The target is a WGR domain-containing protein from the bacterium Altericroceibacterium spongiae, and the stretch used here may be only one domain of it. WGR domains are named for a conserved Trp-Gly-Arg motif. Target sequence: MEELQIYWRAEDPARNIARAYHLSVSHDLFGWICVETRWGRIGCTGQSQRRAFPEEQEARRYIRSIMRKRATAPARIGTAYRIVEGSENQINI

The site combines a greasy patch with a polar strand edge. Leu29 and Phe30 lie in a loop, with Asp28 and Trp32 close by in strands. Trp39 and Gln47 offer another surface, and Ser48, Gln49, Arg50 and Glu36 supply polar and charged groups.

The binder is a nanobody, a single antibody domain that binds mainly through three loops, CDR1 to CDR3. Both chains are numbered sequentially, not by an antibody scheme. Starting binder sequence: QVQLVESGGGLVQAGGSLRLSCAASGSIASAEFMGWYRQAPGKQRELVAAIRSNGQIGYADSVKGRFTLSRDNAKNTVYLQMNSLKPEDTAVYYCNVVLELVYWGQGTQVTVSS

Co-folded model of the target and the binder:
Amino acid sequence: MEELQIYWRAEDPARNIARAYHLSVSHDLFGWICVETRWGRIGCTGQSQRRAFPEEQEARRYIRSIMRKRATAPARIGTAYRIVEGSENQINI
Amino acid sequence: QVQLVESGGGLVQAGGSLRLSCAASGSIASAEFMGWYRQAPGKQRELVAAIRSNGQIGYADSVKGRFTLSRDNAKNTVYLQMNSLKPEDTAVYYCNVVLELVYWGQGTQVTVSS
């Protein structure tokens, strides 16, 4: 599975929304696929999670769930996440 | 929230040894991943040694046979024993622990002189 990085932002000053979201895909010393997500208010350190998968199919399912969560932001928080670096086309969903 | 504090870095001559410690402010017994990264000046941070929740321990090829990772859950501490040190091991070493969230230490400098 190819390594990749995607950065999103969701901004609505009227609602005090200033969110950043980052997805990275890499490999560890064990050959496992590591999916790390980092999120928080723009300009803040934020928080992150990392999940590791022995098989590509599991990693792809997890990545697809992250993508869906970003895409459904207008219905959930009233503003859209937009990609500011990277591309969804890097992931075969 | 978990804080990680690295210690044991310093200046050592080539061929020498250092033992790095990473003390956690909370339990690491359930950690999915515990490991050490290093970053030399002008280089990208690289994973050096790690242990997974299933007990697997892995090392970067550049340190195999010289470095040993261990953990003490009762003390919430992860160790990196570094033997046969070389000038190319000079870097800031960072502790990394993955629980529900990812935690990083602030780093400890290791300098190996010839």

In the starting model, the binder's CDR2 covers the greasy patch: Ala50, Arg52 and Gln56 lie against target Phe30, and Arg52 also forms a salt bridge with Asp28. Framework residue Leu47 rests on Leu29. In CDR3, Leu101 sits against Trp39 and Gln47, Asn96 hydrogen-bonds to Arg50, and Val102 pairs backbone to backbone with Ser48. The structures and the binding outcomes alike are computed estimates, and only experiments could confirm them. Each trial below changes the incumbent, the best design so far.

What happens when two neighbours in CDR2 change together, Gly58 to Asp and Tyr59 to Ser? The modelled interface deteriorates sharply, and the incumbent stays. Before the edits, Gly58 lightly touches the target's Leu29 and Phe30, and Tyr59 grazes Leu29. Afterwards the model offers no dependable placement, so there are no new contacts to read. One possible reason is that Asp58 brings a negative charge to a greasy patch that has the target's own Asp28 beside it.

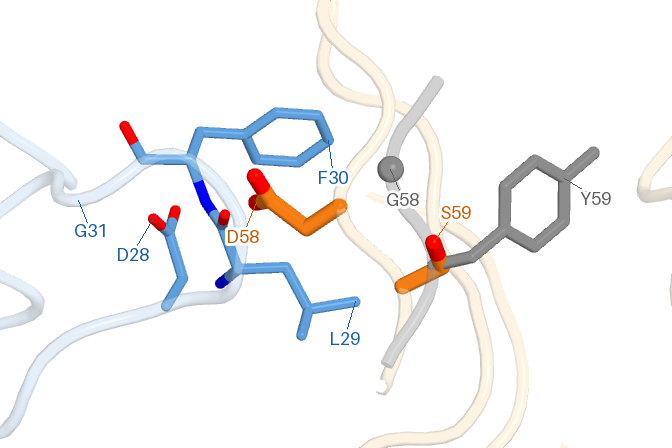
Gly58 to Asp and Tyr59 to Ser, with the old side chains gray, the new ones orange and the target's residues, including Asp28, Leu29 and Phe30, blue; the variant is laid onto the earlier design's pose. Throughout, dashed lines are the polar contacts of just the one model drawn; the description keeps to bonds found in a majority of the models.

What if Ile57 in CDR2 becomes Met and Leu101 in CDR3 becomes Gln? The modelled interaction gets much weaker, so neither edit is kept. Ile57 has only a slight contact with Phe30, while Leu101 lies against Trp39 and Gln47. The variant has no reliable pose. Swapping greasy Leu101 for polar Gln probably suits the face of Trp39 poorly, though the trial cannot separate the two edits.

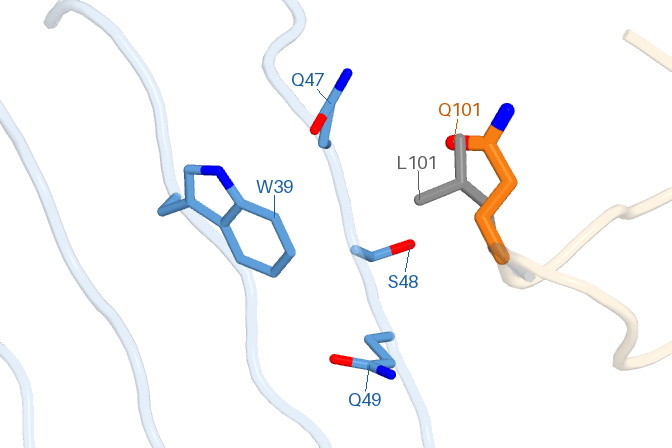
Leu101 to Gln, near target residues Trp39, Gln47, Ser48 and Gln49.

Could a different greasy side chain serve at each of two positions, with Phe33 in CDR1 going to Leu and Leu101 to Phe? Here the modelled interface gets far worse, and the incumbent is unchanged. Phe33 only brushes Arg50 at this stage, whereas Leu101 is well set against Trp39 and Gln47. With the edits, the model cannot settle the binder on the site. Phe101 is still greasy, so its larger size may be the difficulty, if that edit is to blame at all.

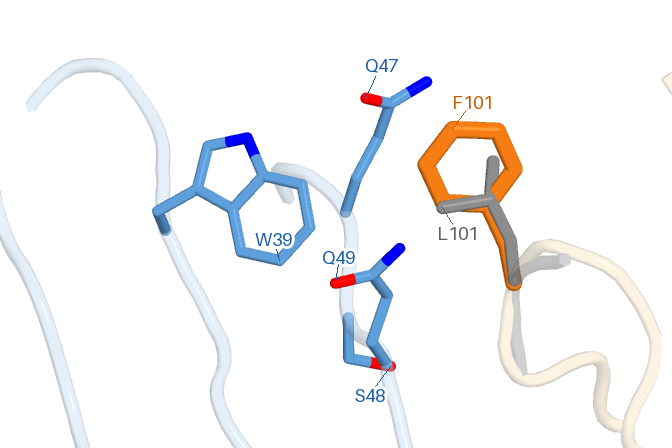
Leu101 to Phe, laid onto the earlier design's pose, near target residues Trp39, Gln47, Ser48 and Gln49.

What does the model make of Phe33 to Ile together with Ile51 to Arg, the latter in CDR2? A sharp deterioration in the modelled interaction follows, and both edits are dropped. Phe33 has a light contact with Arg50, and Ile51 a light one with Phe30. Neither can be traced in the variant, which lacks a trustworthy pose. Arg51 would put a positive charge close to greasy Phe30, which may contribute.

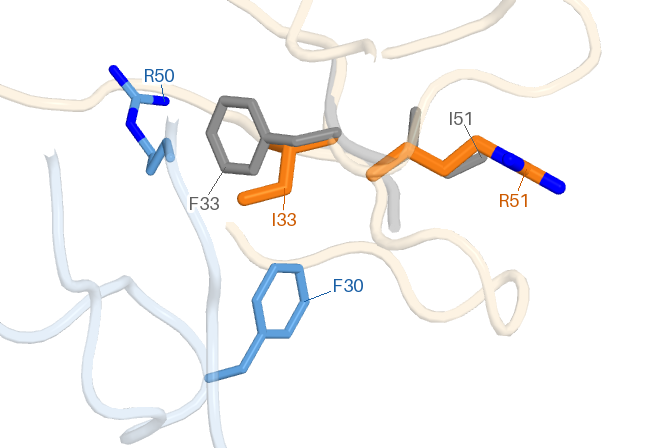
Phe33 to Ile and Ile51 to Arg, laid onto the earlier design's pose, near target residues Phe30 and Arg50.

Now Ile51 becomes Trp and, in CDR3, Glu100 becomes Ala: how does the pair fare? The modelled interface improves, and this design becomes the incumbent. The contacts do not explain why. Trp51 has no lasting contact with the target, and Ala100 only grazes Gln49, where the backbone of Glu100 had made a hydrogen bond. Both edits carry forward, with the credit unassigned.

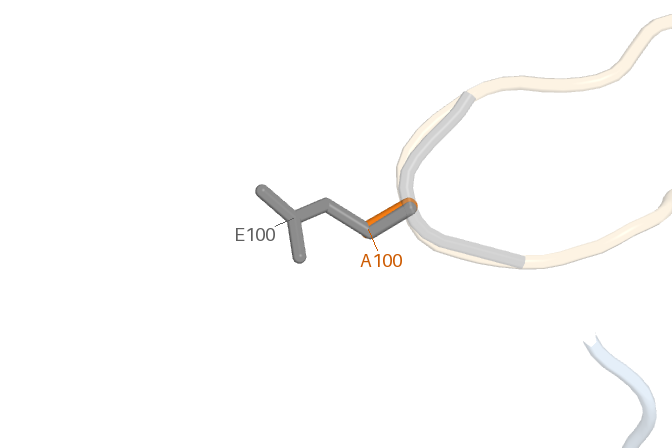
Glu100 to Ala, with no target residue close enough to be drawn.

Take the new incumbent and change Tyr59 to Thr and Asn96 to Gln: what follows? The modelled interaction gets weaker, and the incumbent holds. Thr59 keeps the same faint contact with Leu29. Gln96, in CDR3, merely grazes Arg50, where Asn96 had a hydrogen bond, and losing that bond may matter. Elsewhere Phe33 gains a firmer contact with Arg50, while Arg52 loses its salt bridge with Asp28 and Leu101 its contact with Gln47.

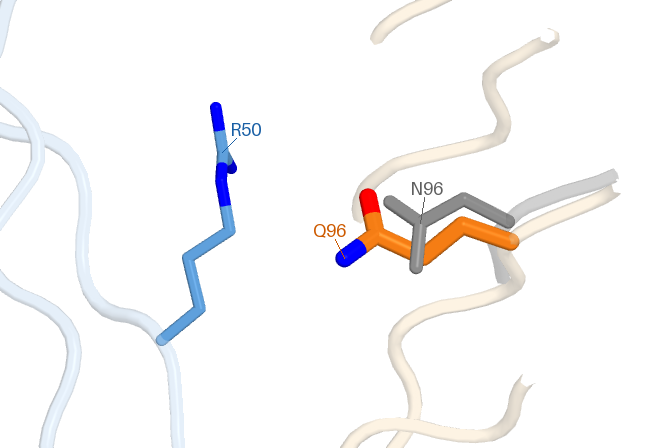
Asn96 to Gln, near target residue Arg50.

What if three positions change at once, Ala50 to Leu, Gly58 to Phe and Leu101 to Thr? The modelled interface becomes far worse, and none of the three is retained. Ala50 lies on Phe30, Gly58 lightly touches Leu29 and Phe30, and Leu101 covers Trp39 and Gln47. No confident arrangement survives. Leu50 and Phe58 both add bulk around Phe30, so crowding is a fair guess, but Thr101 may share the blame.

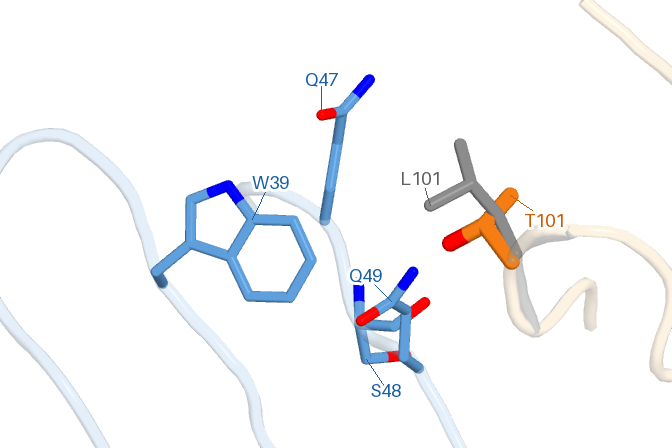
Leu101 to Thr, laid onto the earlier design's pose, near target residues Trp39, Gln47, Ser48 and Gln49.

How does threonine do at two sites, replacing Ile57 in CDR2 and Val102 in CDR3? The modelled interaction weakens severely, and the incumbent remains. Ile57 grazes Phe30. Val102 does more, pairing through its backbone with Ser48 and lying against Ser48, Gln49 and Arg50. The variant yields no dependable pose. Thr57 is more polar than Ile beside greasy Phe30, which may count against it, but the paired edits leave this open.

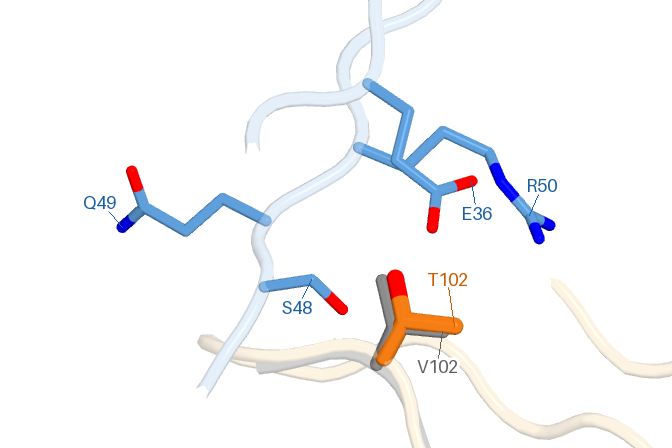
Val102 to Thr, laid onto the earlier design's pose, near target residues Glu36, Ser48, Gln49 and Arg50.

What about Asn96 to Gln again, this time with Val102 to Ser? The modelled interface improves, and both edits enter the incumbent. Gln96 now hydrogen-bonds to Glu36 instead of Arg50; its extra length over Asn may help it reach this partner. Ser102 keeps the backbone pairing with Ser48 and its contact with Gln49, but leaves Arg50. Phe33 now lies against Arg50. The salt bridge between Arg52 and Asp28 disappears, yet the prediction still improves.

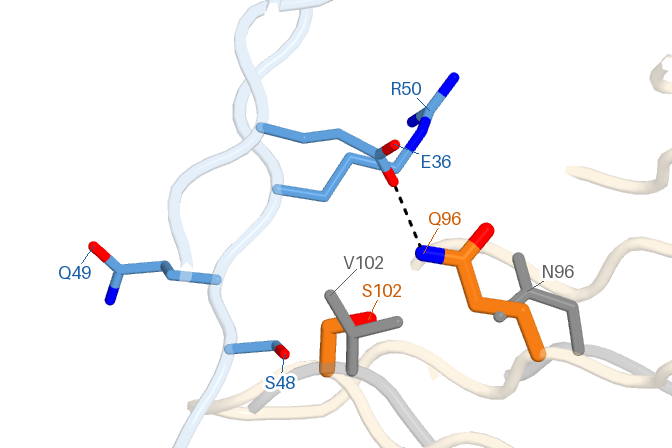
Val102 to Ser and Asn96 to Gln, near target residues Glu36, Ser48, Gln49 and Arg50.

Where does the incumbent go with Phe33 to Leu, Ile57 to Leu and Leu101 to Arg? Its modelled interface deteriorates badly, so all three edits are discarded. Phe33 now has a real contact with Arg50 to lose, and Leu101 still rests on Trp39 and Gln47. The model finds no secure placement for the variant. A charged Arg in place of greasy Leu101 is a plausible cause, though not an isolated one.

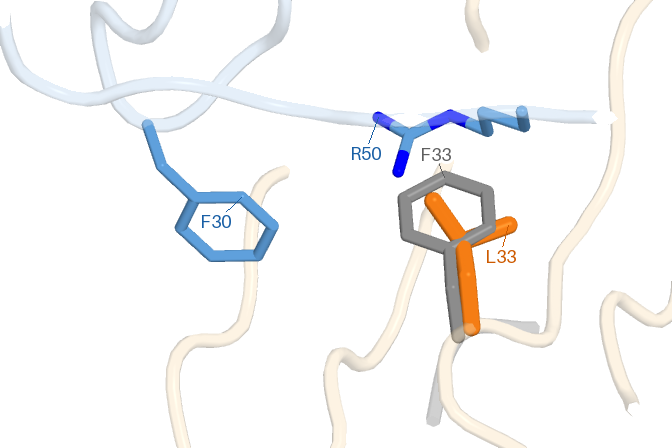
Phe33 to Leu, laid onto the earlier design's pose, near target residues Phe30 and Arg50.

Suppose Trp51 returns to Ile while Ser102 becomes Phe: what then? The modelled interaction becomes much weaker, and the incumbent keeps Trp51 and Ser102. Trp51 has a faint contact with Phe30, while Ser102 pairs with the Ser48 backbone and sits against Ser48 and Gln49. Those contacts can no longer be placed with confidence. Phe102 is far bulkier than Ser and may not fit so close to the strand.

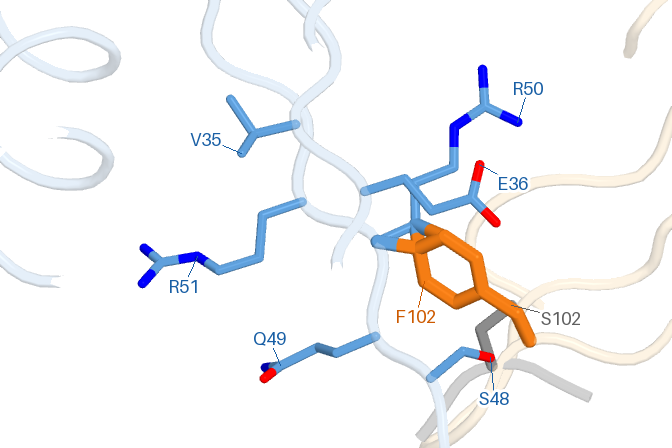
Ser102 to Phe, near target residues including Glu36, Ser48, Gln49 and Arg50.

What comes of Phe33 to Tyr, Arg52 to Thr and Gln96 to Glu, made together? The modelled interface gets drastically worse, and the incumbent is untouched. Phe33 lies on Arg50, Arg52 spans Phe30 and Trp32, and Gln96 hydrogen-bonds to Glu36. The variant has no pose to rely on. Glu96 would set a negative charge near the target's negative Glu36, a likely source of repulsion, but the other two edits could also do harm.

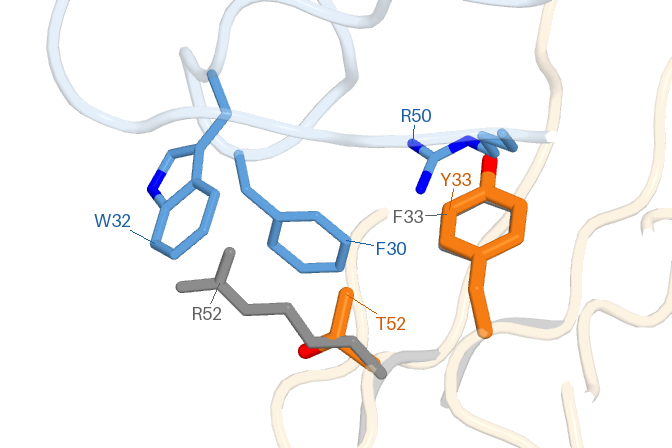
Phe33 to Tyr and Arg52 to Thr, laid onto the earlier design's pose, near target residues Phe30, Trp32 and Arg50.

And Arg52 to Thr with a subtler partner, Val98 to Ile in CDR3? Again the modelled interaction is far weaker, and the design is set aside. Arg52 lies along Phe30 and Trp32, and Val98 rests on Arg50. No trustworthy pose replaces them. Thr is much shorter than Arg and probably cannot cover both aromatic residues, though Ile98 is not cleared.

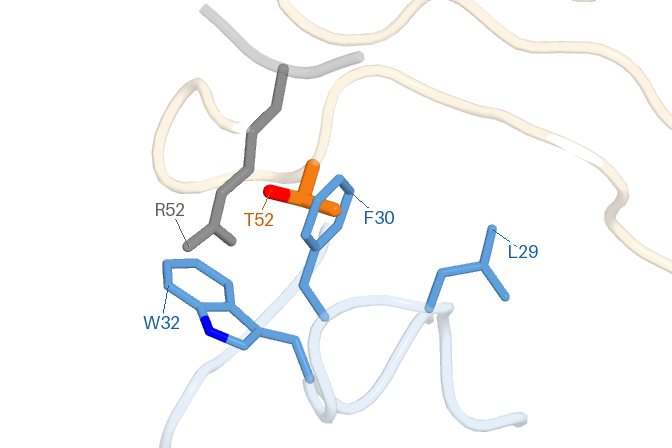
Arg52 to Thr, laid onto the earlier design's pose, near target residues Leu29, Phe30 and Trp32.

Can an aromatic side chain stand in for Arg52, with Arg52 to Tyr and Gln56 to Ala? The modelled interface deteriorates sharply, and the incumbent stands. Yet Tyr52 hydrogen-bonds to Asp28 and Arg50 and touches Phe30, Ala56 still meets Phe30, and the backbone of Ser102 gains a hydrogen bond to Ser48. Against that, Arg52's contact with Trp32 and Ala50's with Phe30 are gone. This lost greasy contact may outweigh the new polar bonds.

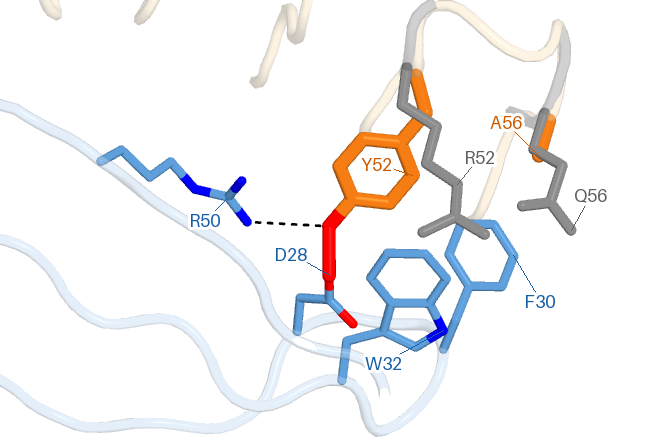
Arg52 to Tyr and Gln56 to Ala, near target residues Asp28, Phe30, Trp32 and Arg50.

What if Arg52 to Tyr is paired instead with Ala100 to Glu? The modelled interaction gets weaker, and neither edit is adopted. Tyr52 makes the same hydrogen bonds to Asp28 and Arg50, and also touches the target's Ala52. The backbone of Glu100 regains its hydrogen bond to Gln49. Once more, contact with Trp32 is lost and Ala50 parts from Phe30, which may be the cost.

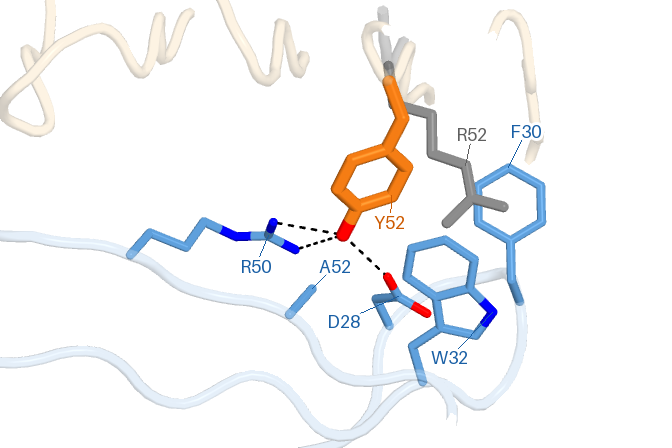
Arg52 to Tyr, near target residues Asp28, Phe30, Trp32, Arg50 and Ala52.

How do three modest CDR2 edits work together: Asn54 to Ser, Ile57 to Leu and Gly58 to Ala? The modelled interface improves, and the trio joins the incumbent. Position 54 has no lasting target contact before or after, and Leu57 keeps the light touch on Phe30 that Ile57 had. The visible change is at Ala58, which now sits firmly against Leu29 and Phe30. Its small greasy side chain plausibly suits that patch, but no trial isolates it.

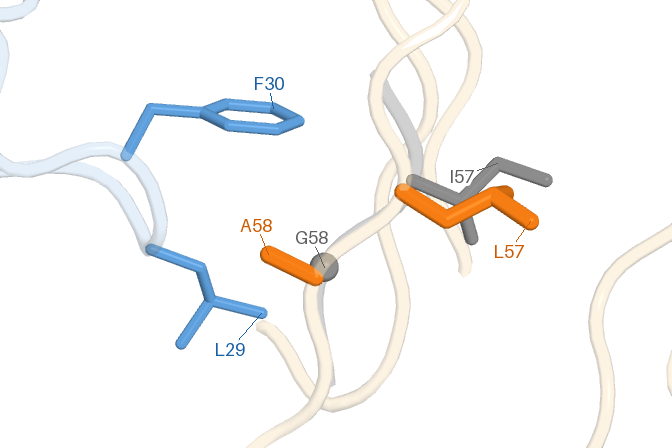
Gly58 to Ala and Ile57 to Leu, near target residues Leu29 and Phe30.

That incumbent is the overall best, its modelled interface much improved over the starting design. It carries Trp51, Ser54, Leu57, Ala58, Gln96, Ala100 and Ser102. Best binder sequence: QVQLVESGGGLVQAGGSLRLSCAASGSIASAEFMGWYRQAPGKQRELVAAWRSSGQLAYADSVKGRFTLSRDNAKNTVYLQMNSLKPEDTAVYYCQVVLALSYWGQGTQVTVSS

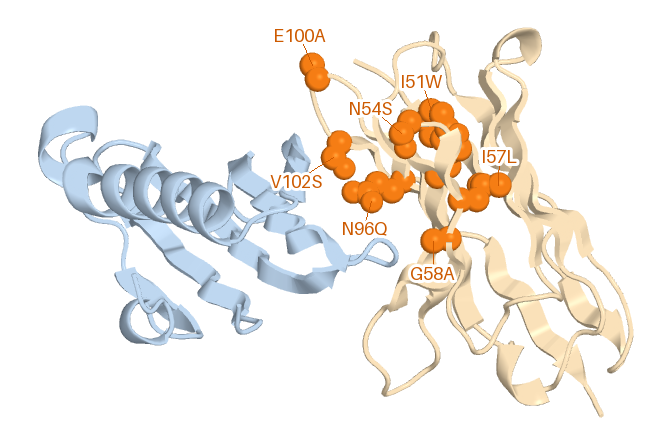
The whole complex, with the target pale blue, the binder pale orange and the side chains that differ from the start shown as orange spheres.

What does this target want from a binder? Around Leu29 and Phe30, the predictions favor close, mostly greasy cover: Leu47, a small Ala50, and Ala58 rather than Asp or Phe. Arg52 appears valuable for lying across Phe30 and Trp32, more than for its salt bridge, which vanishes in an improved design. Both Thr and Tyr there accompany losses.

Against Trp39, the predictions favor Leu101; Gln, Phe, Thr and Arg all appear in failed combinations. Near Arg50, they favor keeping Phe33 and Val98. At position 96, Gln looks useful when it reaches Glu36, but its result depends on the accompanying edits, and Glu is best avoided. At 102, Ser does well while keeping the backbone pairing with Ser48; Thr and Phe do not.

Trp51 and Ala100 are also favored, for reasons the contacts do not show. Since every trial combines edits, these preferences are leads to test one at a time, not settled rules.